Student: A glutamate on a helix stands out in this site, flanked by oily side chains, loops and a strand. The target is a 3-hydroxyacyl-ACP dehydratase from a Cyclobacteriaceae bacterium: MTAIENLIPQRAPMIMIDDLVVASADKAVTKYRVKKNNVFLTDNGYFNESGLVENIAQTAAAQAGYMAHVNGISPAVGFIAAINALEVYDLPCVNSTVETTVTVTNRVFDVVIIEGTVEQNEKLLCRCKMKIFIKPG

The starting binder is a nanobody: QVQLQESGGGLVQAGGSLRLSCAASGNIFLIQWIGWYRQAPGKEREFVAAINNLGITVYADSVKGRFTISRDNAKNTVYLQMNSLKPEDTAVYYCASDDHDYWGQGTQVTVSS

Structure prediction before any mutation:
């Protein structure tokens, strides 16, 4: 079992992150190499907007899973409640690697508000804000 | 707790259509993605389609353009409209959550040549 499968609840084919490379209470960074069998690939081999959104959401999930692990508690399950200010400037192609940064900007009860960015080779591909609902474990 | 129940399977001739239903006893908004999977005898279970709580859809290549996944929030139900059916679509169809914690019991779809 990979380390990422210990941090997020999603299983194949819905896994959209490879490695959690930075994690703290308010920030997380992941890396992902776009797989050729990814369910969010366009016909011409690009990782689409829905895939980028899922990649950002799973980065937030991995942060929460990591923090639960280091605190010795059970990981909570989260899901996207809303997506705001989504801007997509470019799409990454198959077999390329992206780096996704999530910053937690607010926590209100069971809702976590994050800002997410996806970058490749110092180029911003995508940014958005998300409200993530955390189901009590 | 969420319970999932498939229905709508049956026998149909190639080129025909069927509509599968996945009825939930709990609130399906508490599940990020609900997907359809299928398993033919002697084969591994394979992904077919999924829809999330915001209505975003994704399809396996083998069914794109032929199958449509949708949801009806009032009925707490996810649907799979299967058109232009082929014998290779013959399988037991299951609906499931993306964490694989909740599965239905399956519904048989048989496409005759």
């Amino acid at each position: 079992m990979t380390a990422i499968e210990n941090l997020i609840p999603q299983r194949a084919p819905m896994i959209m992150i490879d490695d959690l490379v930075v994690a703290s209470a308010d920030k997380a960074v992941t890396k992902y190499r776009v797989k050729k069998n990814n369910v969010f690939l366009t016909d011409n081999g690009y990782f689409n907007e829905s895939g980028l959104v899922e990649n950002i959401a799973q980065t937030a999930a991995a942060q929460a899973g990591y923090m639960a692990h280091v605190n010795g508690i059970s990981p909570a399950v989260g899901f996207i409640a809303a997506i705001n200010a989504l801007e997509v400037y470019d799409l990454p192609c198959v077999n390329s690697t992206v780096e996704t940064t999530v910053t937690v900007t607010n926590r209100v009860f069971d809702v976590v508000i994050i800002e997410g960015t996806v970058e490749q080779n110092e180029k911003l591909l995508c940014r958005c804000k998300m409200k993530i609902f955390i189901k009590p474990g | 707790q969420v319970q999932l129940q498939e229905s709508g399977g049956g026998l149909v001739q190639a080129g025909g259509s069927l509509r599968l239903s996945c009825a939930a006893s709990g609130n399906i908004f508490l599940i990020q993605w609900i997907g359809w999977y299928r398993q033919a005898p002697g084969k591994e279970r394979e992904f077919v389609a999924a829809i999330n709580n915001l209505g975003i859809t994704v399809y396996a290549d083998s069914v794109k353009g032929r199958f449509t996944i949708s949801r009806d929030n009032a009925k707490n139900t996810v649907y799979l409209q299967m058109n232009s059916l082929k014998p290779e679509d013959t399988a037991v169809y299951y609906c499931a959550s993306d964490d694989h914690d909740y599965w239905g019991q399956g519904t048989q779809v048989t496409v005759s040549s």

Tutor: That is the target's Glu54, numbering each chain sequentially rather than by an antibody scheme. All structures and outcomes here are computed, with nothing measured at the bench.

Student: What does Leu54Thr do in the binder's CDR2?

Tutor: It ranks worse. Leucine rests against the target's Ile80 and Ile83, while the variant has no reliable pose. Threonine is probably too small and polar for that patch.

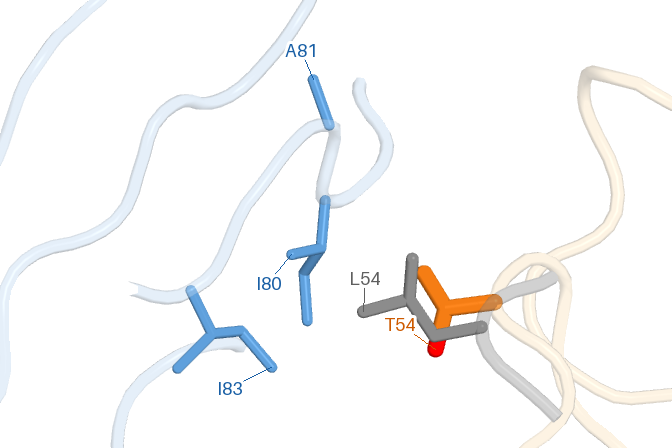
Leu54Thr near target Ile80 and Ile83, with the old side chain gray, the new orange and target residues blue. Each close-up shows one of several predicted models, with close polar atoms joined by dashes; the text goes by what most predictions agree on, which may be fewer bonds.

Student: And Tyr59Asp in CDR2 with Asp98Leu in CDR3?

Tutor: The pair ranks lower. Tyr59 only grazes target Val39, and Asp98 makes a backbone hydrogen bond with target Arg11. The variant's placement is uncertain, and either substitution could be responsible.

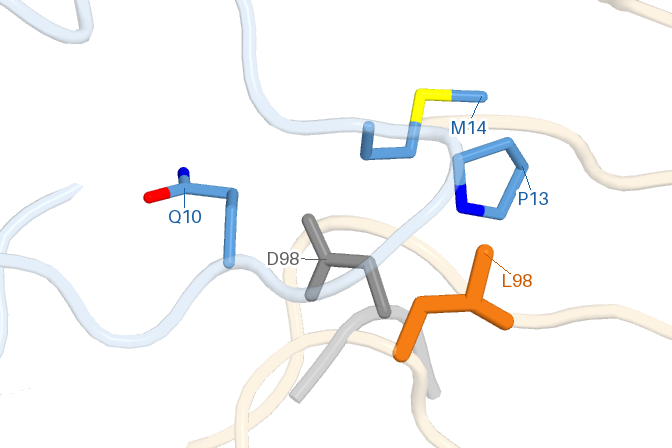
Asp98Leu beside target Gln10, Pro13 and Met14.

Student: What about Asn53Asp in CDR2?

Tutor: It is a poorer predicted binder, with no dependable pose. Asn53 hydrogen-bonds to the target's Ile80 backbone, plausibly as a donor, a role aspartate's side chain cannot fill.

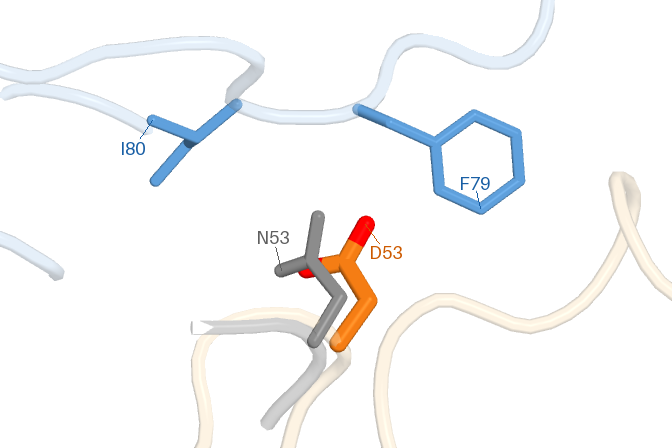
Asn53Asp beside target Phe79 and Ile80.

Student: Gln32Trp in CDR1, together with Asn53Ile?

Tutor: That is inferior by the score and has no settled pose. Gln32 lies against target Phe79 and, like Asn53, bonds to the Ile80 backbone. Losing both amides may leave that strand without polar partners.

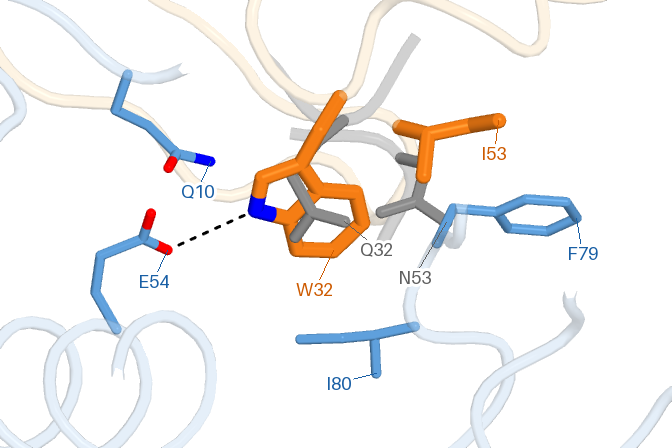
Gln32Trp and Asn53Ile near target Phe79 and Ile80.

Student: How do Phe29Gly, Gln32Glu and Leu54Phe fare?

Tutor: They rank worse, so the parent sequence is still the starting one. Phe29, in CDR1, only brushes target Phe79, but the other substitutions alter both packing and hydrogen bonding along the strand. With no trustworthy pose, I cannot separate their effects.

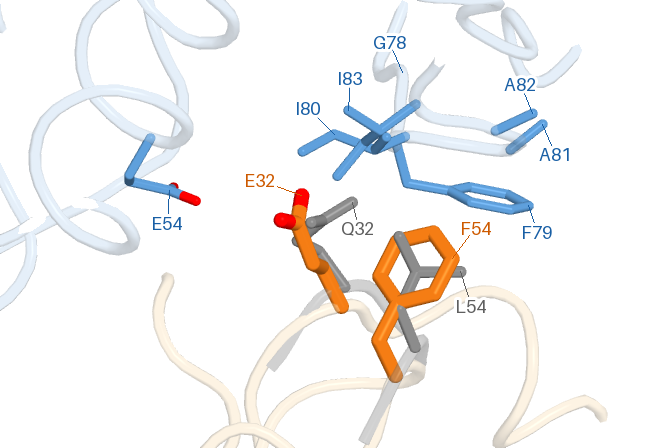
Gln32Glu and Leu54Phe along target Phe79, Ile80 and Ile83.

Student: What of Asp98Thr and Asp101Glu in CDR3?

Tutor: This pair ranks far higher and becomes the parent sequence. Position 98 trades its backbone bond with target Arg11 for packing on Met14, while neither residue at 101 keeps a steady contact. Removing a charge beside methionine may help, though neither substitution is tested alone.

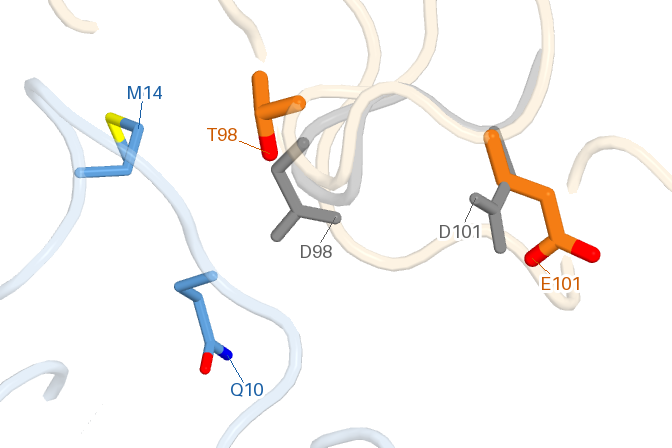
Asp98Thr and Asp101Glu with target Gln10 and Met14.

Student: Gln32Trp with Trp33Leu, both in CDR1?

Tutor: They are predicted to destabilize the complex greatly. Trp33 covers the target's Met14, Phe40 and Glu54 and hydrogen-bonds to that glutamate. The variant docks differently, moving Leu33 onto Phe79 and Phe133, and Trp32 from Phe79 to Ile80, Ala81 and Ile83. This suggests Trp33 anchors the original pose.

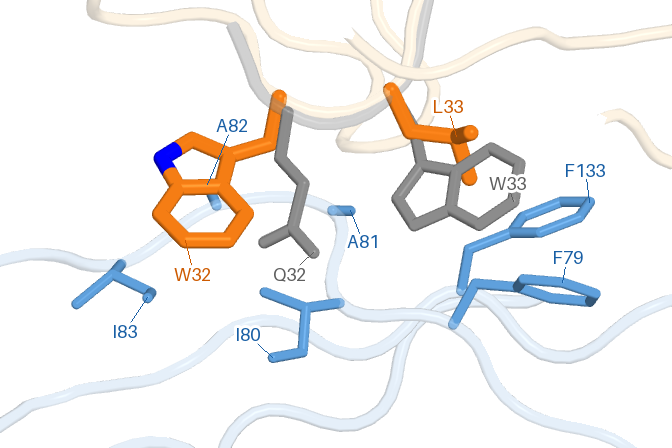
Gln32Trp and Trp33Leu near target Phe79, Ile80 and Phe133, with the old binder laid onto the new pose.

Student: What happens with Asp99Tyr and His100Tyr?

Tutor: The design ranks lower. Tyr99 extends aspartate's contact with target Pro9 to Gln10 and Val77, but Tyr100 loses histidine's hold on Arg11. Elsewhere, binder Tyr37 gains target Pro13, while binder Val58 leaves Met14.

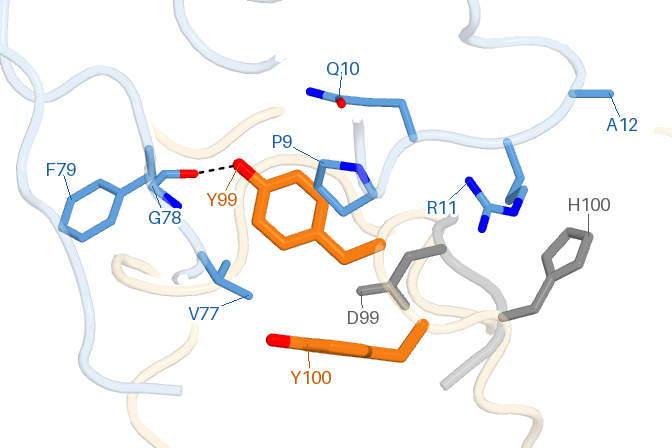
Asp99Tyr and His100Tyr among target Pro9, Gln10, Arg11 and Val77.

Student: And Asp99Tyr alone?

Tutor: It is a far poorer predicted binder than the parent sequence. Tyrosine keeps target Pro9 and adds Val77, so the contacts do not explain the drop.

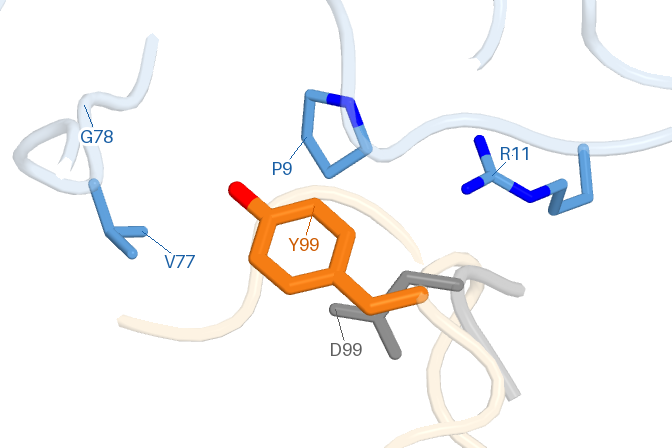
Asp99Tyr near target Pro9 and Val77.

Student: Trp33Arg with Val58Ala in CDR2?

Tutor: These rank much worse, with no reliable pose. Arginine could in principle pair with target Glu54, but both original residues pack on Met14 and Phe40, and Val58 also on Val39. Charge probably cannot replace that hydrophobic cover.

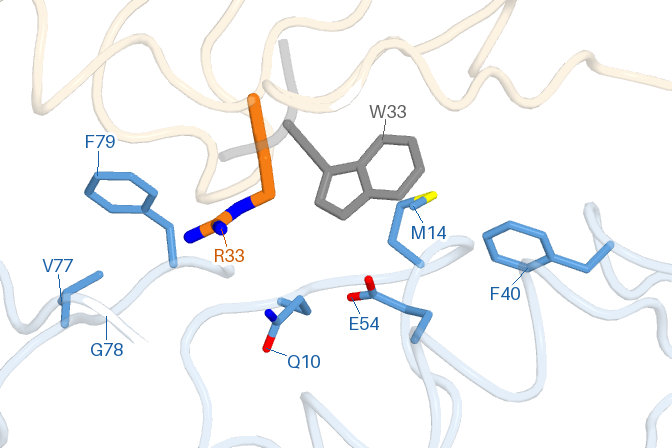
Trp33Arg near target Met14, Phe40 and Glu54, with the variant laid onto the earlier pose.

Student: How about Gln32Val and Asn53Tyr?

Tutor: The variant is far inferior by the score, and its placement is uncertain. In the parent sequence, Gln32 touches target Phe79 and Asn53 bonds to Ile80. A branched side chain and a bulky ring may fit there less well than amides.

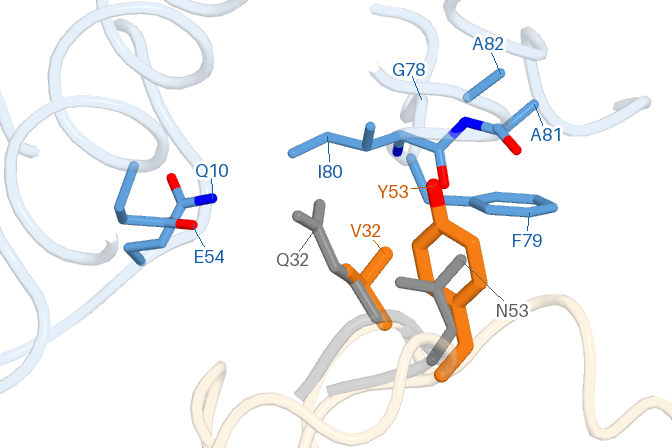
Gln32Val and Asn53Tyr near target Phe79 and Ile80, with the variant laid onto the earlier pose.

Student: What do Thr98Phe, Asp99Tyr and His100Tyr do together?

Tutor: They are predicted to stabilize the complex greatly, and all are carried forward. The pose shifts. Phe98 adds target Pro13 to threonine's Met14 contact and makes a backbone bond with Arg11. Tyr99 reaches beyond Pro9 to Gln10 and Val77 and bonds to the Gly78 backbone. Tyr100 keeps Arg11 and adds packing and a backbone bond with Pro9. Binder Lys64 forms a salt bridge with target Asp43, though binder Asp61 brings a like charge close.

Only Phe98 distinguishes this from the earlier double tyrosine variant, so it makes the difference in this setting, perhaps by seating the loop so both tyrosines fit.

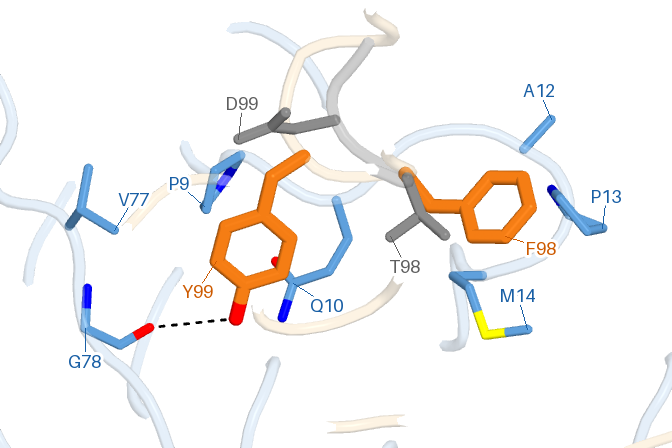
Thr98Phe and Asp99Tyr near target Pro9, Pro13, Met14 and Val77.

Student: And Leu54Phe by itself?

Tutor: It ranks better and joins the parent sequence. The ring keeps leucine's contacts with target Ile80 and Ile83 and adds Ala81 and Ala82, so broader hydrophobic coverage is the likely reason. Binder Phe29 also gains target Val77 and Gly78, and Gln32 takes over the Gly78 backbone bond from Tyr99.

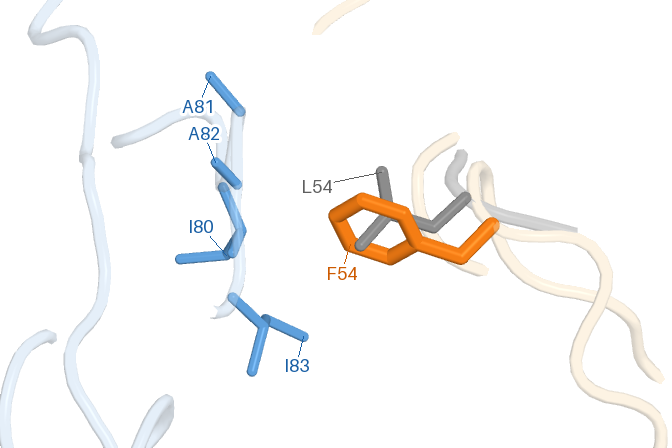
Leu54Phe against target Ile80, Ala81, Ala82 and Ile83.

Student: Trp33Asn, Phe54Met and Phe98Tyr?

Tutor: That combination ranks far lower and has no dependable pose. It disturbs three aromatic contacts: Trp33 at target Glu54, Phe54 on the strand, and Phe98 on Pro13 and Met14. Their separate costs are unknown.

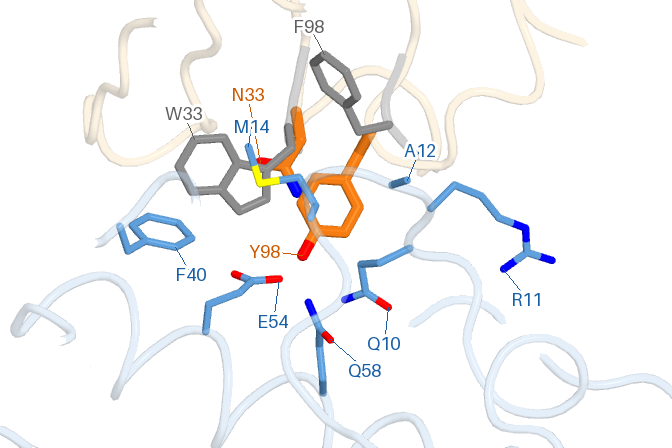
Trp33Asn and Phe98Tyr near target Met14, Phe40 and Glu54, with the variant laid onto the earlier pose.

Student: What about Ile28Val in CDR1, with Ala50Phe and Ile56Phe in CDR2?

Tutor: The result is a much poorer predicted binder. Position 28 loses its faint touch on target Phe79, and 56 still only skims target Ser50. Phe50 presses on Met14, which alanine merely grazed. Despite gains in CDR3, Gln32 loses its bond to target Ile80, Trp33 its packing on Glu54, and framework Phe47 its contact with Pro13. The added bulk may displace these neighbours.

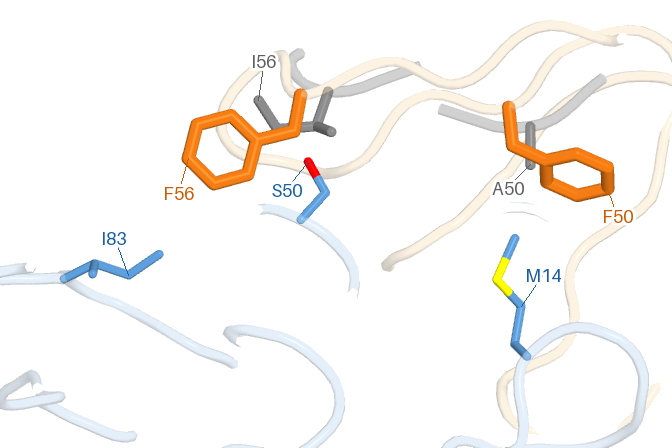
Ala50Phe and Ile56Phe near target Met14 and Ser50.

Student: Asn53Pro, Phe98Glu and Tyr100His?

Tutor: They rank far worse, without a settled pose. Proline cannot donate a hydrogen bond to target Ile80, glutamate puts charge where Phe98 covers Pro13 and Met14, and histidine offers Pro9 and Arg11 a smaller ring. Any of these could contribute.

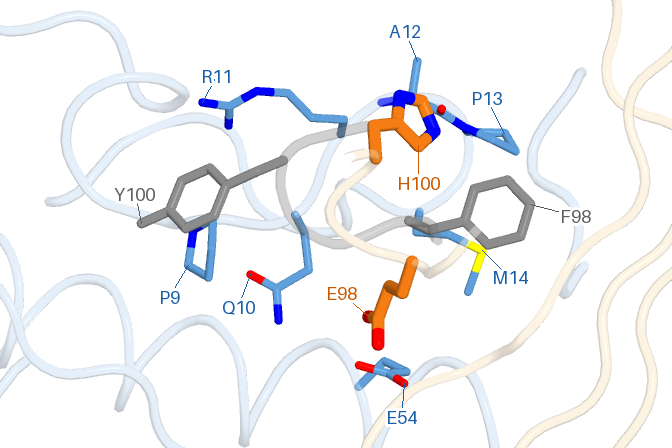
Phe98Glu and Tyr100His near target Pro9, Arg11, Pro13 and Met14.

Student: And Phe29Met with Gln32Tyr?

Tutor: By the score, they are far inferior. Met29 keeps phenylalanine's partners, target Val77, Gly78, Phe79, Phe133 and Lys135. Tyr32 packs on Phe79 and Ile80 but lacks glutamine's bonds to the Gly78 and Ile80 backbone. Tyr99 regains Gly78, yet Asn53 loses its bond and Phe54 leaves Ala82 and Ile83. That points toward position 32, without isolating it.

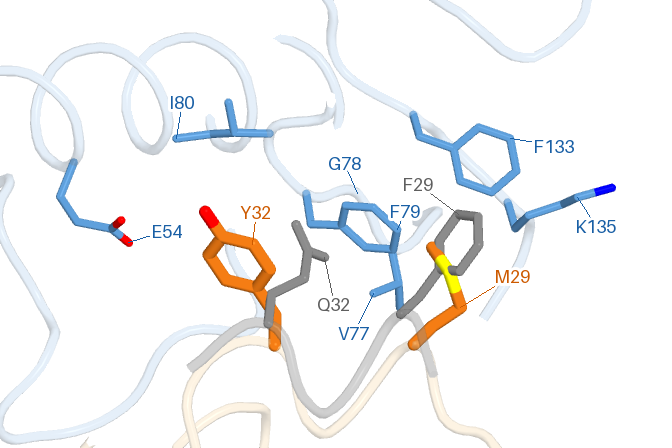
Phe29Met and Gln32Tyr near target Gly78, Phe79, Ile80 and Phe133.

Student: Which design comes out best overall?

Tutor: The one carrying Leu54Phe, Asp98Phe, Asp99Tyr, His100Tyr and Asp101Glu. It ranks far above the start, with a confidently predicted interface: QVQLQESGGGLVQAGGSLRLSCAASGNIFLIQWIGWYRQAPGKEREFVAAINNFGITVYADSVKGRFTISRDNAKNTVYLQMNSLKPEDTAVYYCASFYYEYWGQGTQVTVSS

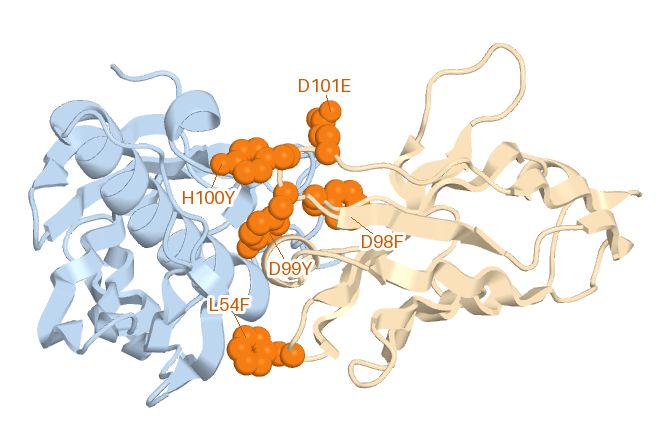
The final complex, with the target pale blue, the binder pale orange and side chains differing from the start as orange spheres.

Student: So what does this target want from a binder?

Tutor: The predictions favor aromatic packing supported by hydrogen bonds. Binder Trp33 covers target Met14 and Phe40 while bonding to Glu54. Along the target's strand, they favor amides at binder positions 32 and 53 for the backbone, and a large hydrophobic ring at 54 for Ile80 through Ile83. In CDR3, they favor Phe98 on target Pro13 and Met14, with Tyr99 and Tyr100 around Pro9 through Arg11. Binder Phe29, Phe47 and Val58 add packing, and Lys64 pairs with target Asp43.

They disfavor threonine at binder position 54, aspartate at 53, and Tyr99 without Phe98. Combinations that replace Trp33 or Gln32, or add bulk at 50 and 56, also rank lower, even when they make new contacts.